Engineer: The target is a YCII-related domain-containing protein from unclassified Betaproteobacteria: MMYAILCFDRPDSAALRDAHRAAHQKFLNENSKKILLGGPLKNTPDGPSTGALIVVDCATREEAEALIGADPFYRGGVYETVSVRAFKQVFPQARS

The starting nanobody, numbered sequentially, is: EVQLVESGGGLVQAGGSLRLSCVASGIIISSSRLAWYRQPPGNERDWVATIVKSVGVYADSVKGRFTVSRDNAKNTLYLQMNSLEPEDTATYYCWDIDRRIWGQGTLVTVSS

The two are predicted to dock like this:
């Protein structure tokens, strides 16, 4: 089952992102087999990261919530909001 | 004023158990994202556990031995620590993720 995890940063999170960046990269690498799509969100294309979108392959919503709960950005207080929703891929169509 | 106060630390023999408490005041614990960290002597603070709704998420070094939980009626976060090892010796801190506030810490010493 796929789940979309949408994260939006608190204001003034740039320093915390910098402090936790290496650990966050390690977290992503360790979980890369579960991550189908992921990347930072930005308010402007050339601006700093202000959030994240991550689509994961997890058996349950609780598993997806537990996964993001282990993110150093989550536990370090970078994210203001984190939403987890079941996700059905419509585009691109599977098995083109 | 928001405060987090840890208690329950002490000296315990290897293989023993302790339950730590973090009592919150000035906030409602059920509306906060919370975690446990620890600082071994001479080292940086390390993440131990996060509670996500009612599910605990754990560092690899403590999985299967530690359990995080909360009691909303008592406004308290708990860390049950079983099968303690000397390397678990540290000051344990409660962390409010949303407010970025630390507790004062409680010392746990595990003797061999």
């Amino acid at each position: 089952m796929m789940y979309a995890i949408l994260c939006f940063d608190r204001p003034d999170s740039a320093a915390l992102r910098d402090a936790h960046r290496a650990a966050h990269q390690k977290f992503l690498n360790e979980n890369s087999k579960k991550i189908l799509l992921g990347g930072p969100l930005k308010n402007t294309p050339d601006g700093p990261s202000t959030g994240a979108l991550i689509v994961v392959d997890c058996a349950t919503r609780e598993e997806a919530e537990a996964l993001i709960g282990a993110d150093p950005f989550y536990r370090g207080g970078v994210y203001e909001t984190v939403s987890v929703r079941a996700f059905k891929q419509v585009f691109p169509q599977a098995r083109s | 004023e928001v405060q987090l106060v840890e208690s329950g630390g002490g000296l315990v023999q290897a293989g023993g158990s302790l339950r730590l408490s973090c009592v919150a005041s000035g906030i409602i614990i059920s509306s906060s994202r919370l975690a446990w960290y620890r600082q071994p002597p001479g080292n940086e603070r390390d993440w131990v556990a996060t509670i996500v709704k009612s599910v605990g998420v754990y560092a690899d070094s403590v999985k299967g031995r530690f359990t995080v939980s909360r009691d909303n009626a008592k406004n308290t976060l708990y860390l049950q620590m079983n099968s303690l090892e000397p390397e678990d010796t540290a000051t344990y801190y409660c962390w409010d993720i949303d407010r970025r506030i630390w507790g004062q810490g409680t010392l746990v010493t595990v003797s061999s």

Analyst: All structures and binding effects here are computational predictions, not measurements.

Engineer: In the binder, T50 in CDR2 rests against target Y74, and D98 in CDR3 has a backbone hydrogen bond to target R10. Does T50G/D98Y tend to improve or spoil binding?

Analyst: It is predicted to spoil it badly, with no reliable pose. Glycine removes a packing side chain and tyrosine replaces a negative charge near an arginine; either could be responsible.

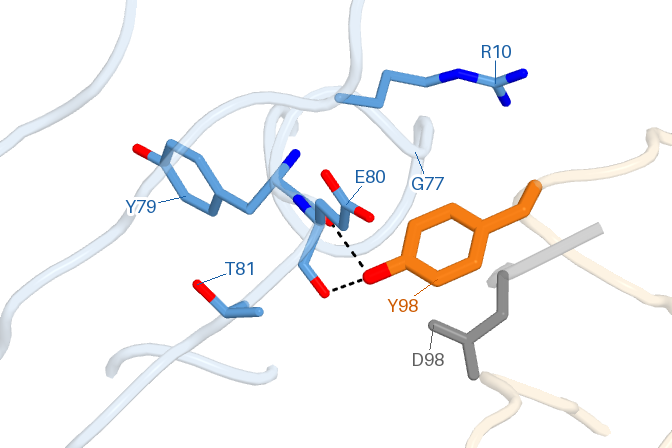
D98Y near target R10 and E80, with the old side chain gray, the new one orange and target residues blue. Here and below, any dashes link polar atoms that lie close in one sampled model; some don't hold up in repeat predictions, and the text doesn't count them.

Engineer: Back on the starting design, CDR3's R100 lies against target L16 and the like-charged R10, and hydrogen-bonds to target S13 and the G77 backbone. Can you tell me whether T50E/R100F improves or worsens binding?

Analyst: Predicted binding is far worse, and the placement is uncertain. Phenylalanine removes the charge repulsion but cannot make those hydrogen bonds, while glutamate may be hard to bury beside target Y74.

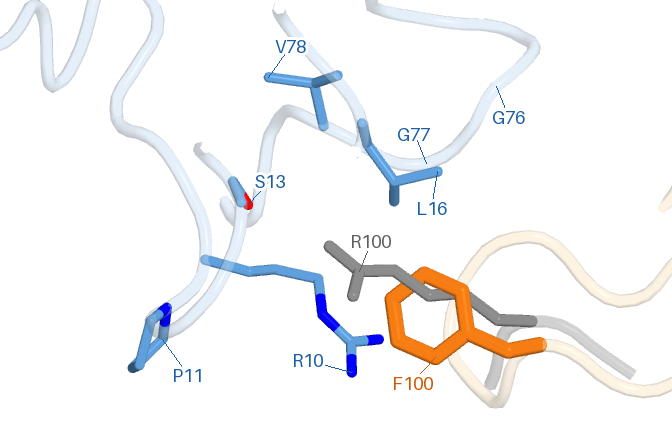
R100F overlaid on the earlier pose, near target R10, S13, L16 and G77.

Engineer: R33 in CDR1 packs against target Y74 and hydrogen-bonds to the target's Y79 backbone. Does R33Y improve binding, or is it a liability?

Analyst: It's a serious predicted liability, leaving no convincing complex. A rigid ring probably cannot reproduce arginine's combination of reach, packing and hydrogen bonding.

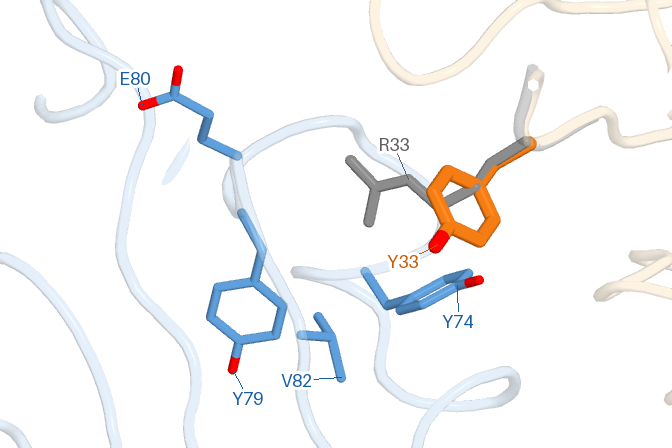
R33Y overlaid on the earlier pose, near target Y74 and Y79.

Engineer: K53 in CDR2 forms a salt bridge with target E65, though it sits near target R61. Which way does T50S/K53D tend to move binding?

Analyst: Sharply down in the prediction, without a settled pose. Aspartate would turn attraction to target E65 into repulsion, but serine also removes a methyl beside target Y74, so the cause is unresolved.

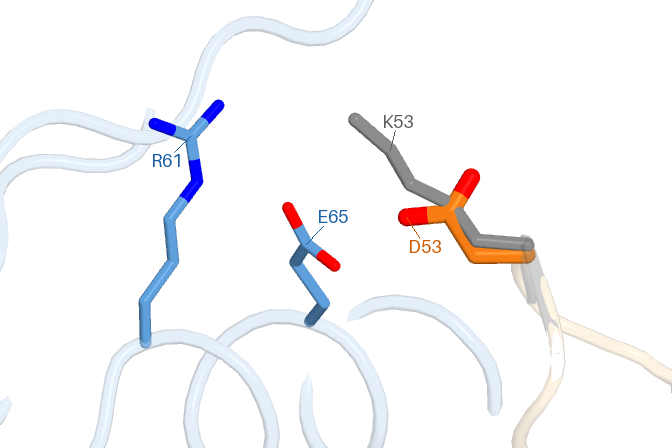
K53D near target R61 and E65.

Engineer: W95 in CDR3 hydrogen-bonds to the backbone of target R75. Can you tell me whether R33Y/W95G improves or worsens binding?

Analyst: It greatly worsens predicted binding, and no dependable pose emerges. Glycine cannot supply the indole's hydrogen bond, but R33Y alone already does this much harm, so we learn little about W95.

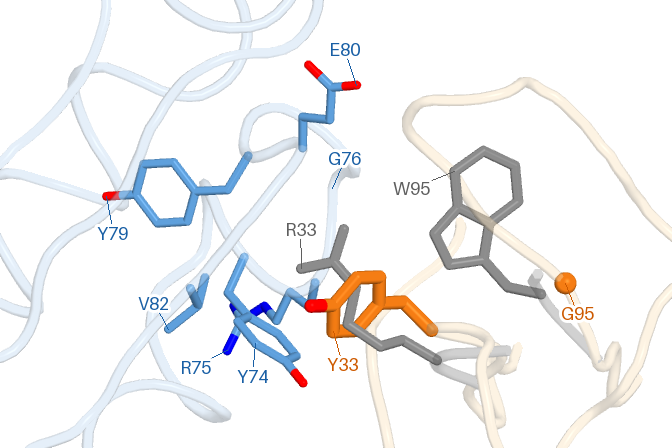
R33Y/W95G overlaid on the earlier pose, near target Y74, R75 and Y79.

Engineer: V52 in CDR2 sits against target E65. Paired with another replacement of R33, is R33L/V52R an improvement or a liability?

Analyst: A major liability, computationally, with the docking left uncertain. Leucine cannot hydrogen-bond to the target's Y79 backbone, which fits the R33Y result. The new arginine's part is unclear.

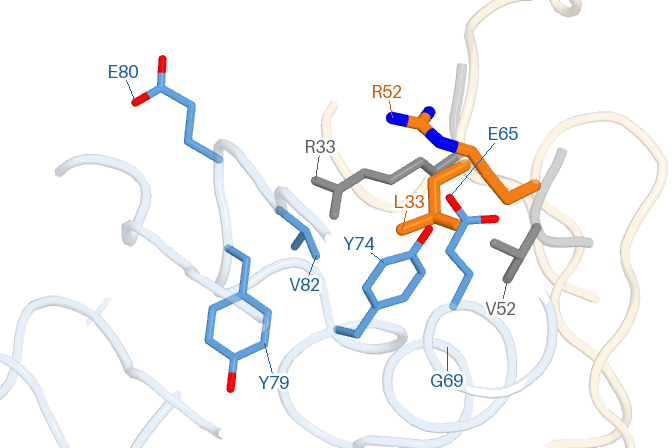
R33L/V52R overlaid on the earlier pose, near target E65, Y74 and Y79.

Engineer: In CDR3, I97 packs against target Y74 and R75, while R99 only grazes target R10. Does I97L/R99N tend to improve or spoil binding?

Analyst: It is expected to spoil it severely; no binding mode is trustworthy. Leucine branches differently and may fit less snugly, though R99 could matter in ways its contacts don't show.

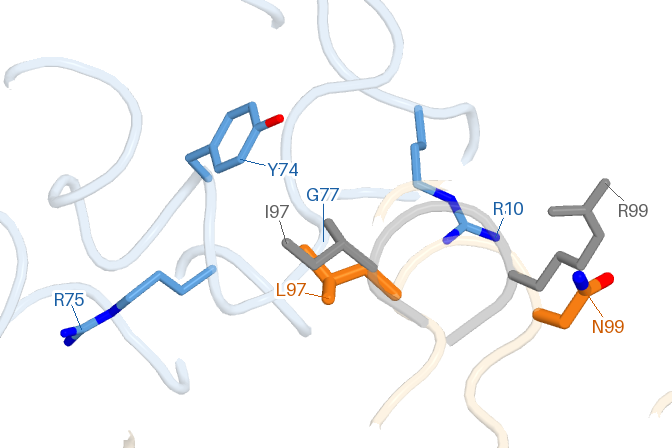
I97L/R99N near target R10, Y74 and R75.

Engineer: D98 bonds to target R10 through its backbone. Can you tell me whether D98E, which keeps the charge, improves or worsens binding?

Analyst: It worsens predicted binding, though less drastically. The backbone bond survives, and binder R33 gains one to the target's E80 backbone. These contacts don't explain the decline.

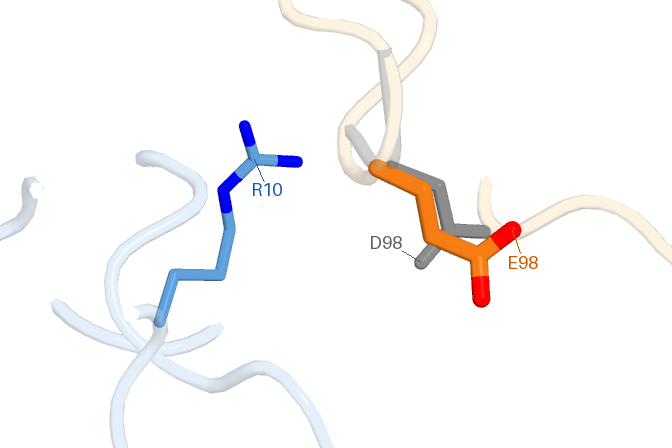
D98E beside target R10.

Engineer: Does V52F, replacing the valine against target E65, improve binding, or is it a liability?

Analyst: It's predicted to be a large liability, with no credible pose. The broad, rigid ring may not fit against the target helix there.

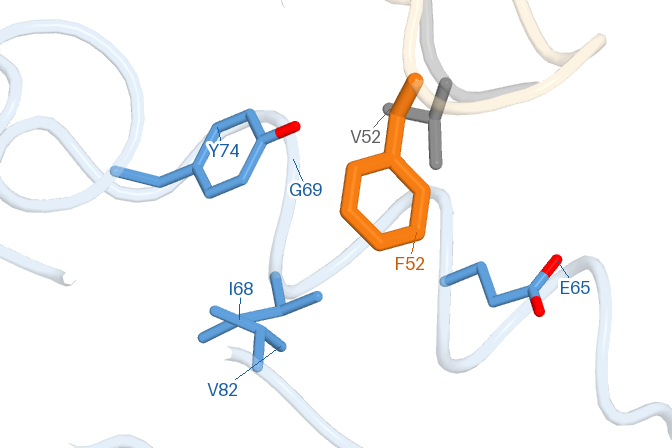
V52F near target E65, G69 and Y74.

Engineer: And T50K by itself, at the threonine touching target Y74? Does it tend to improve or spoil binding?

Analyst: It spoils modelled binding heavily, and the complex is poorly defined. A long, charged side chain is probably hard to accommodate where compact threonine sits.

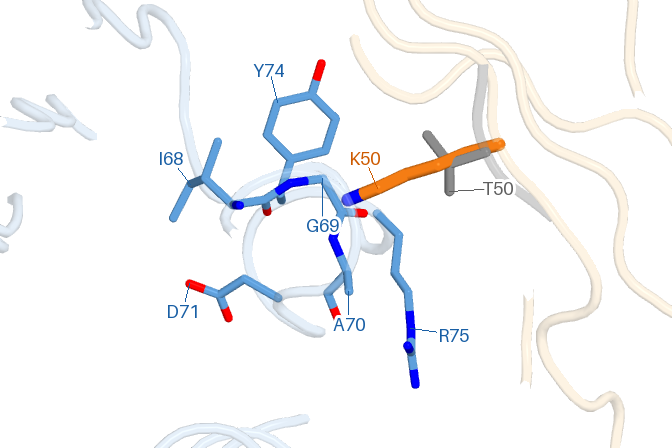
T50K overlaid on the earlier pose, near target G69, Y74 and R75.

Engineer: Can you tell me whether I97Q, at the isoleucine against target Y74 and R75, improves or worsens binding?

Analyst: The prediction is much worse, with no firm placement. Glutamine puts a polar amide where hydrocarbon packed. Together with the leucine candidate, this suggests that both nonpolar character and shape may matter.

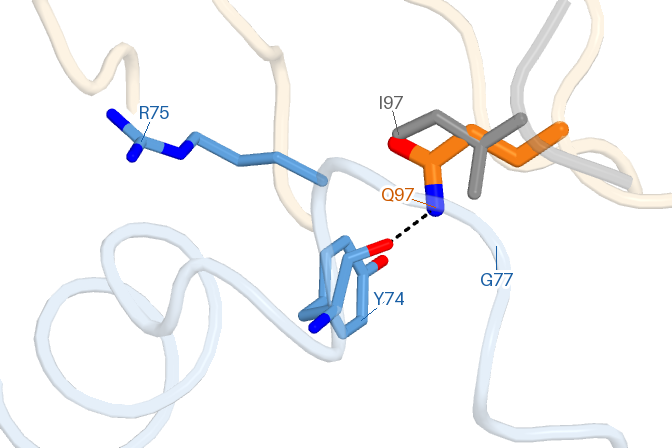
I97Q near target Y74 and R75.

Engineer: T50 and V52 touch target Y74 and E65 respectively. Does T50V/V52I improve binding, or is it a liability?

Analyst: It's a predicted liability, although a pose remains. Binder V50 still meets target Y74, and I52 reaches target G69 and Y74 as well as E65. Despite other added contacts, binder K53 loses its salt bridge and framework W47 loses target A70. The extra bulk may shift the fit unfavorably.

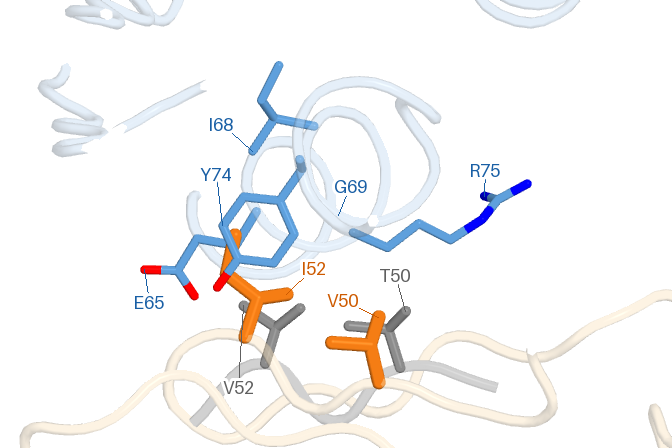
T50V/V52I near target E65, G69 and Y74.

Engineer: V52R/D98L edits the binder's contacts with target E65 and R10. Does it tend to improve or spoil binding?

Analyst: It spoils it greatly in the prediction, leaving the pose undetermined. Losing aspartate may hurt, as every replacement of D98 has accompanied a decline, but neither edit is isolated.

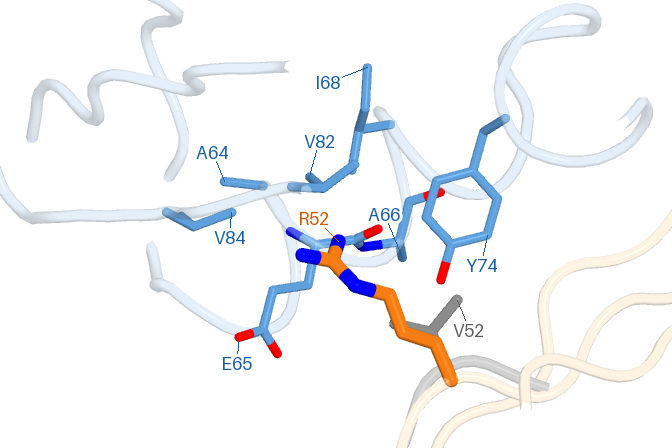
V52R overlaid on the earlier pose, near target E65, Y74 and V82.

Engineer: V57 in CDR2 lies against target A66 and A70. Can you tell me whether V57R improves or worsens binding?

Analyst: Predicted binding falls steeply, with no clear docking. Those alanines form a flat helix face that probably allows close approach, leaving little room for arginine.

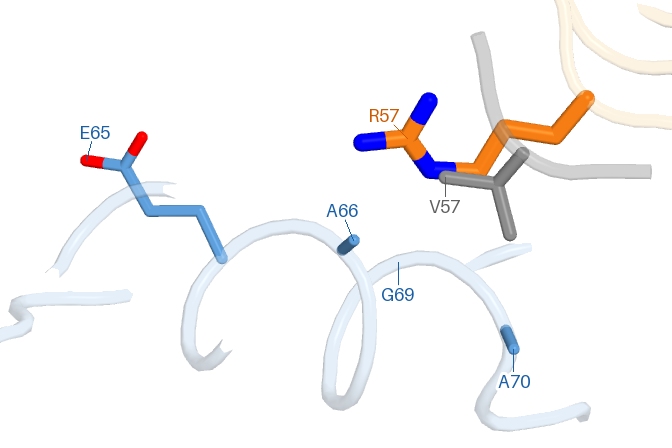
V57R near target A66, G69 and A70.

Engineer: V52R/V57S replaces the valines facing target E65 and target A66 and A70. Does it improve binding, or is it a liability?

Analyst: It improves predicted binding and becomes the best design so far. Binder R52 forms a salt bridge with target E65, packs against target Y74 and V82, and hydrogen-bonds to the V82 backbone. Binder S57 touches target A66, G69 and A70 and hydrogen-bonds to the A66 backbone.

Binder T50 also gains a bond to the target's G69 backbone, while framework Y37 loses its bond to the target's R75 backbone. CDR2 may be seating closer to the helix, but this candidate cannot apportion the credit.

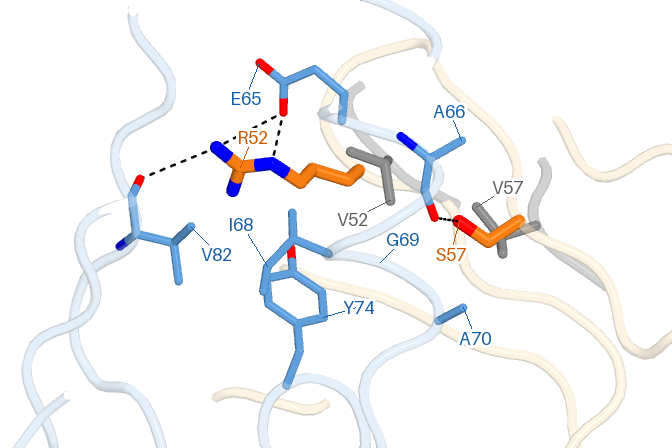
V52R/V57S near target E65, A66, G69, Y74 and V82.

Engineer: In that design, S57 bonds to target A66, and R100 rests on target L16 near R10. Does adding S57M/R100Y tend to improve or spoil binding?

Analyst: It is predicted to spoil it badly, with no reliable pose. Methionine drops the hydroxyl and adds bulk, echoing V57R, though the aromatic at binder position 100 could contribute too.

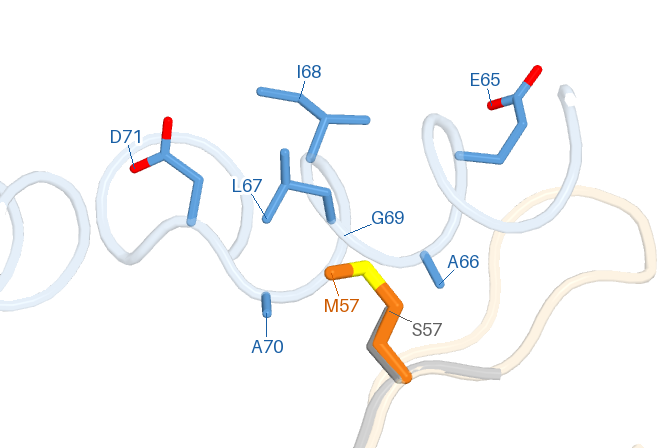
S57M overlaid on the earlier pose, near target A66, G69 and A70.

Engineer: In the best design so far, R52 engages target E65, Y74 and V82. Can you tell me whether R52V improves or worsens binding?

Analyst: It improves predicted binding, so we keep it. Valine packs against target E65 and Y74, giving up the salt bridge and the target V82 contacts. Perhaps those did not repay the cost of confining a long, charged side chain.

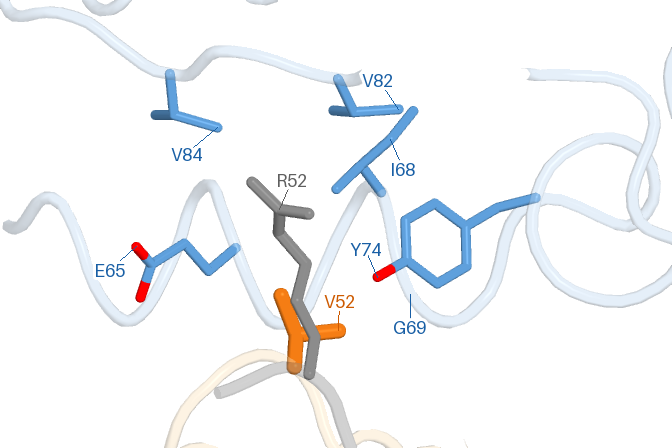
R52V near target E65, Y74 and V82.

Engineer: Which design is best overall?

Analyst: That candidate. It differs from the start only by V57S, so this edit alone accounts for its far better predicted binding. Its interface is modelled with confidence, and its sequence is: EVQLVESGGGLVQAGGSLRLSCVASGIIISSSRLAWYRQPPGNERDWVATIVKSVGSYADSVKGRFTVSRDNAKNTLYLQMNSLEPEDTATYYCWDIDRRIWGQGTLVTVSS

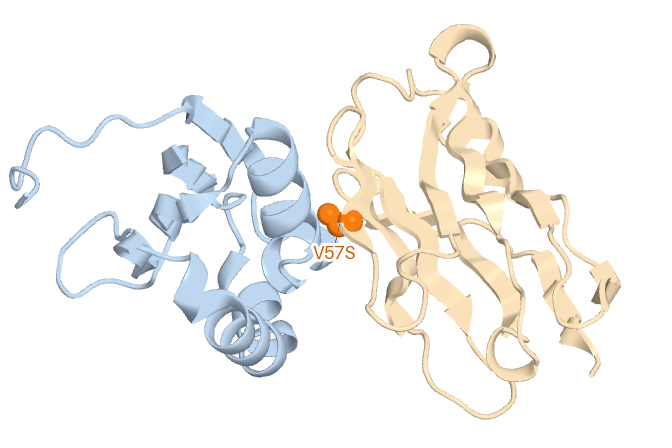
The final complex, with the target pale blue, the binder pale orange and the edited side chain as orange spheres.

Engineer: What does this target want from a binder?

Analyst: The predictions favor compact side chains against the target's helix face at A66, G69 and A70. Serine at binder position 57 and threonine at 50 both hydrogen-bond to its backbone. Target Y74 is the packing center, met by binder R33, T50, V52 and I97; valine is preferred at 52, and nonpolar isoleucine at 97.

Binder R33, W95 and R100 add hydrogen bonds to the target backbone at Y79, R75 and G76 respectively, and binder K53 pairs with target E65. The evidence for keeping R33 is direct, whereas K53, W95 and R100 are edited only in pairs.

The predictions argue against long or bulky side chains at binder positions 50, 52 and 57, glutamine at 97, and even a conservative replacement of D98. Extra contacts alone are no sign of better predicted binding.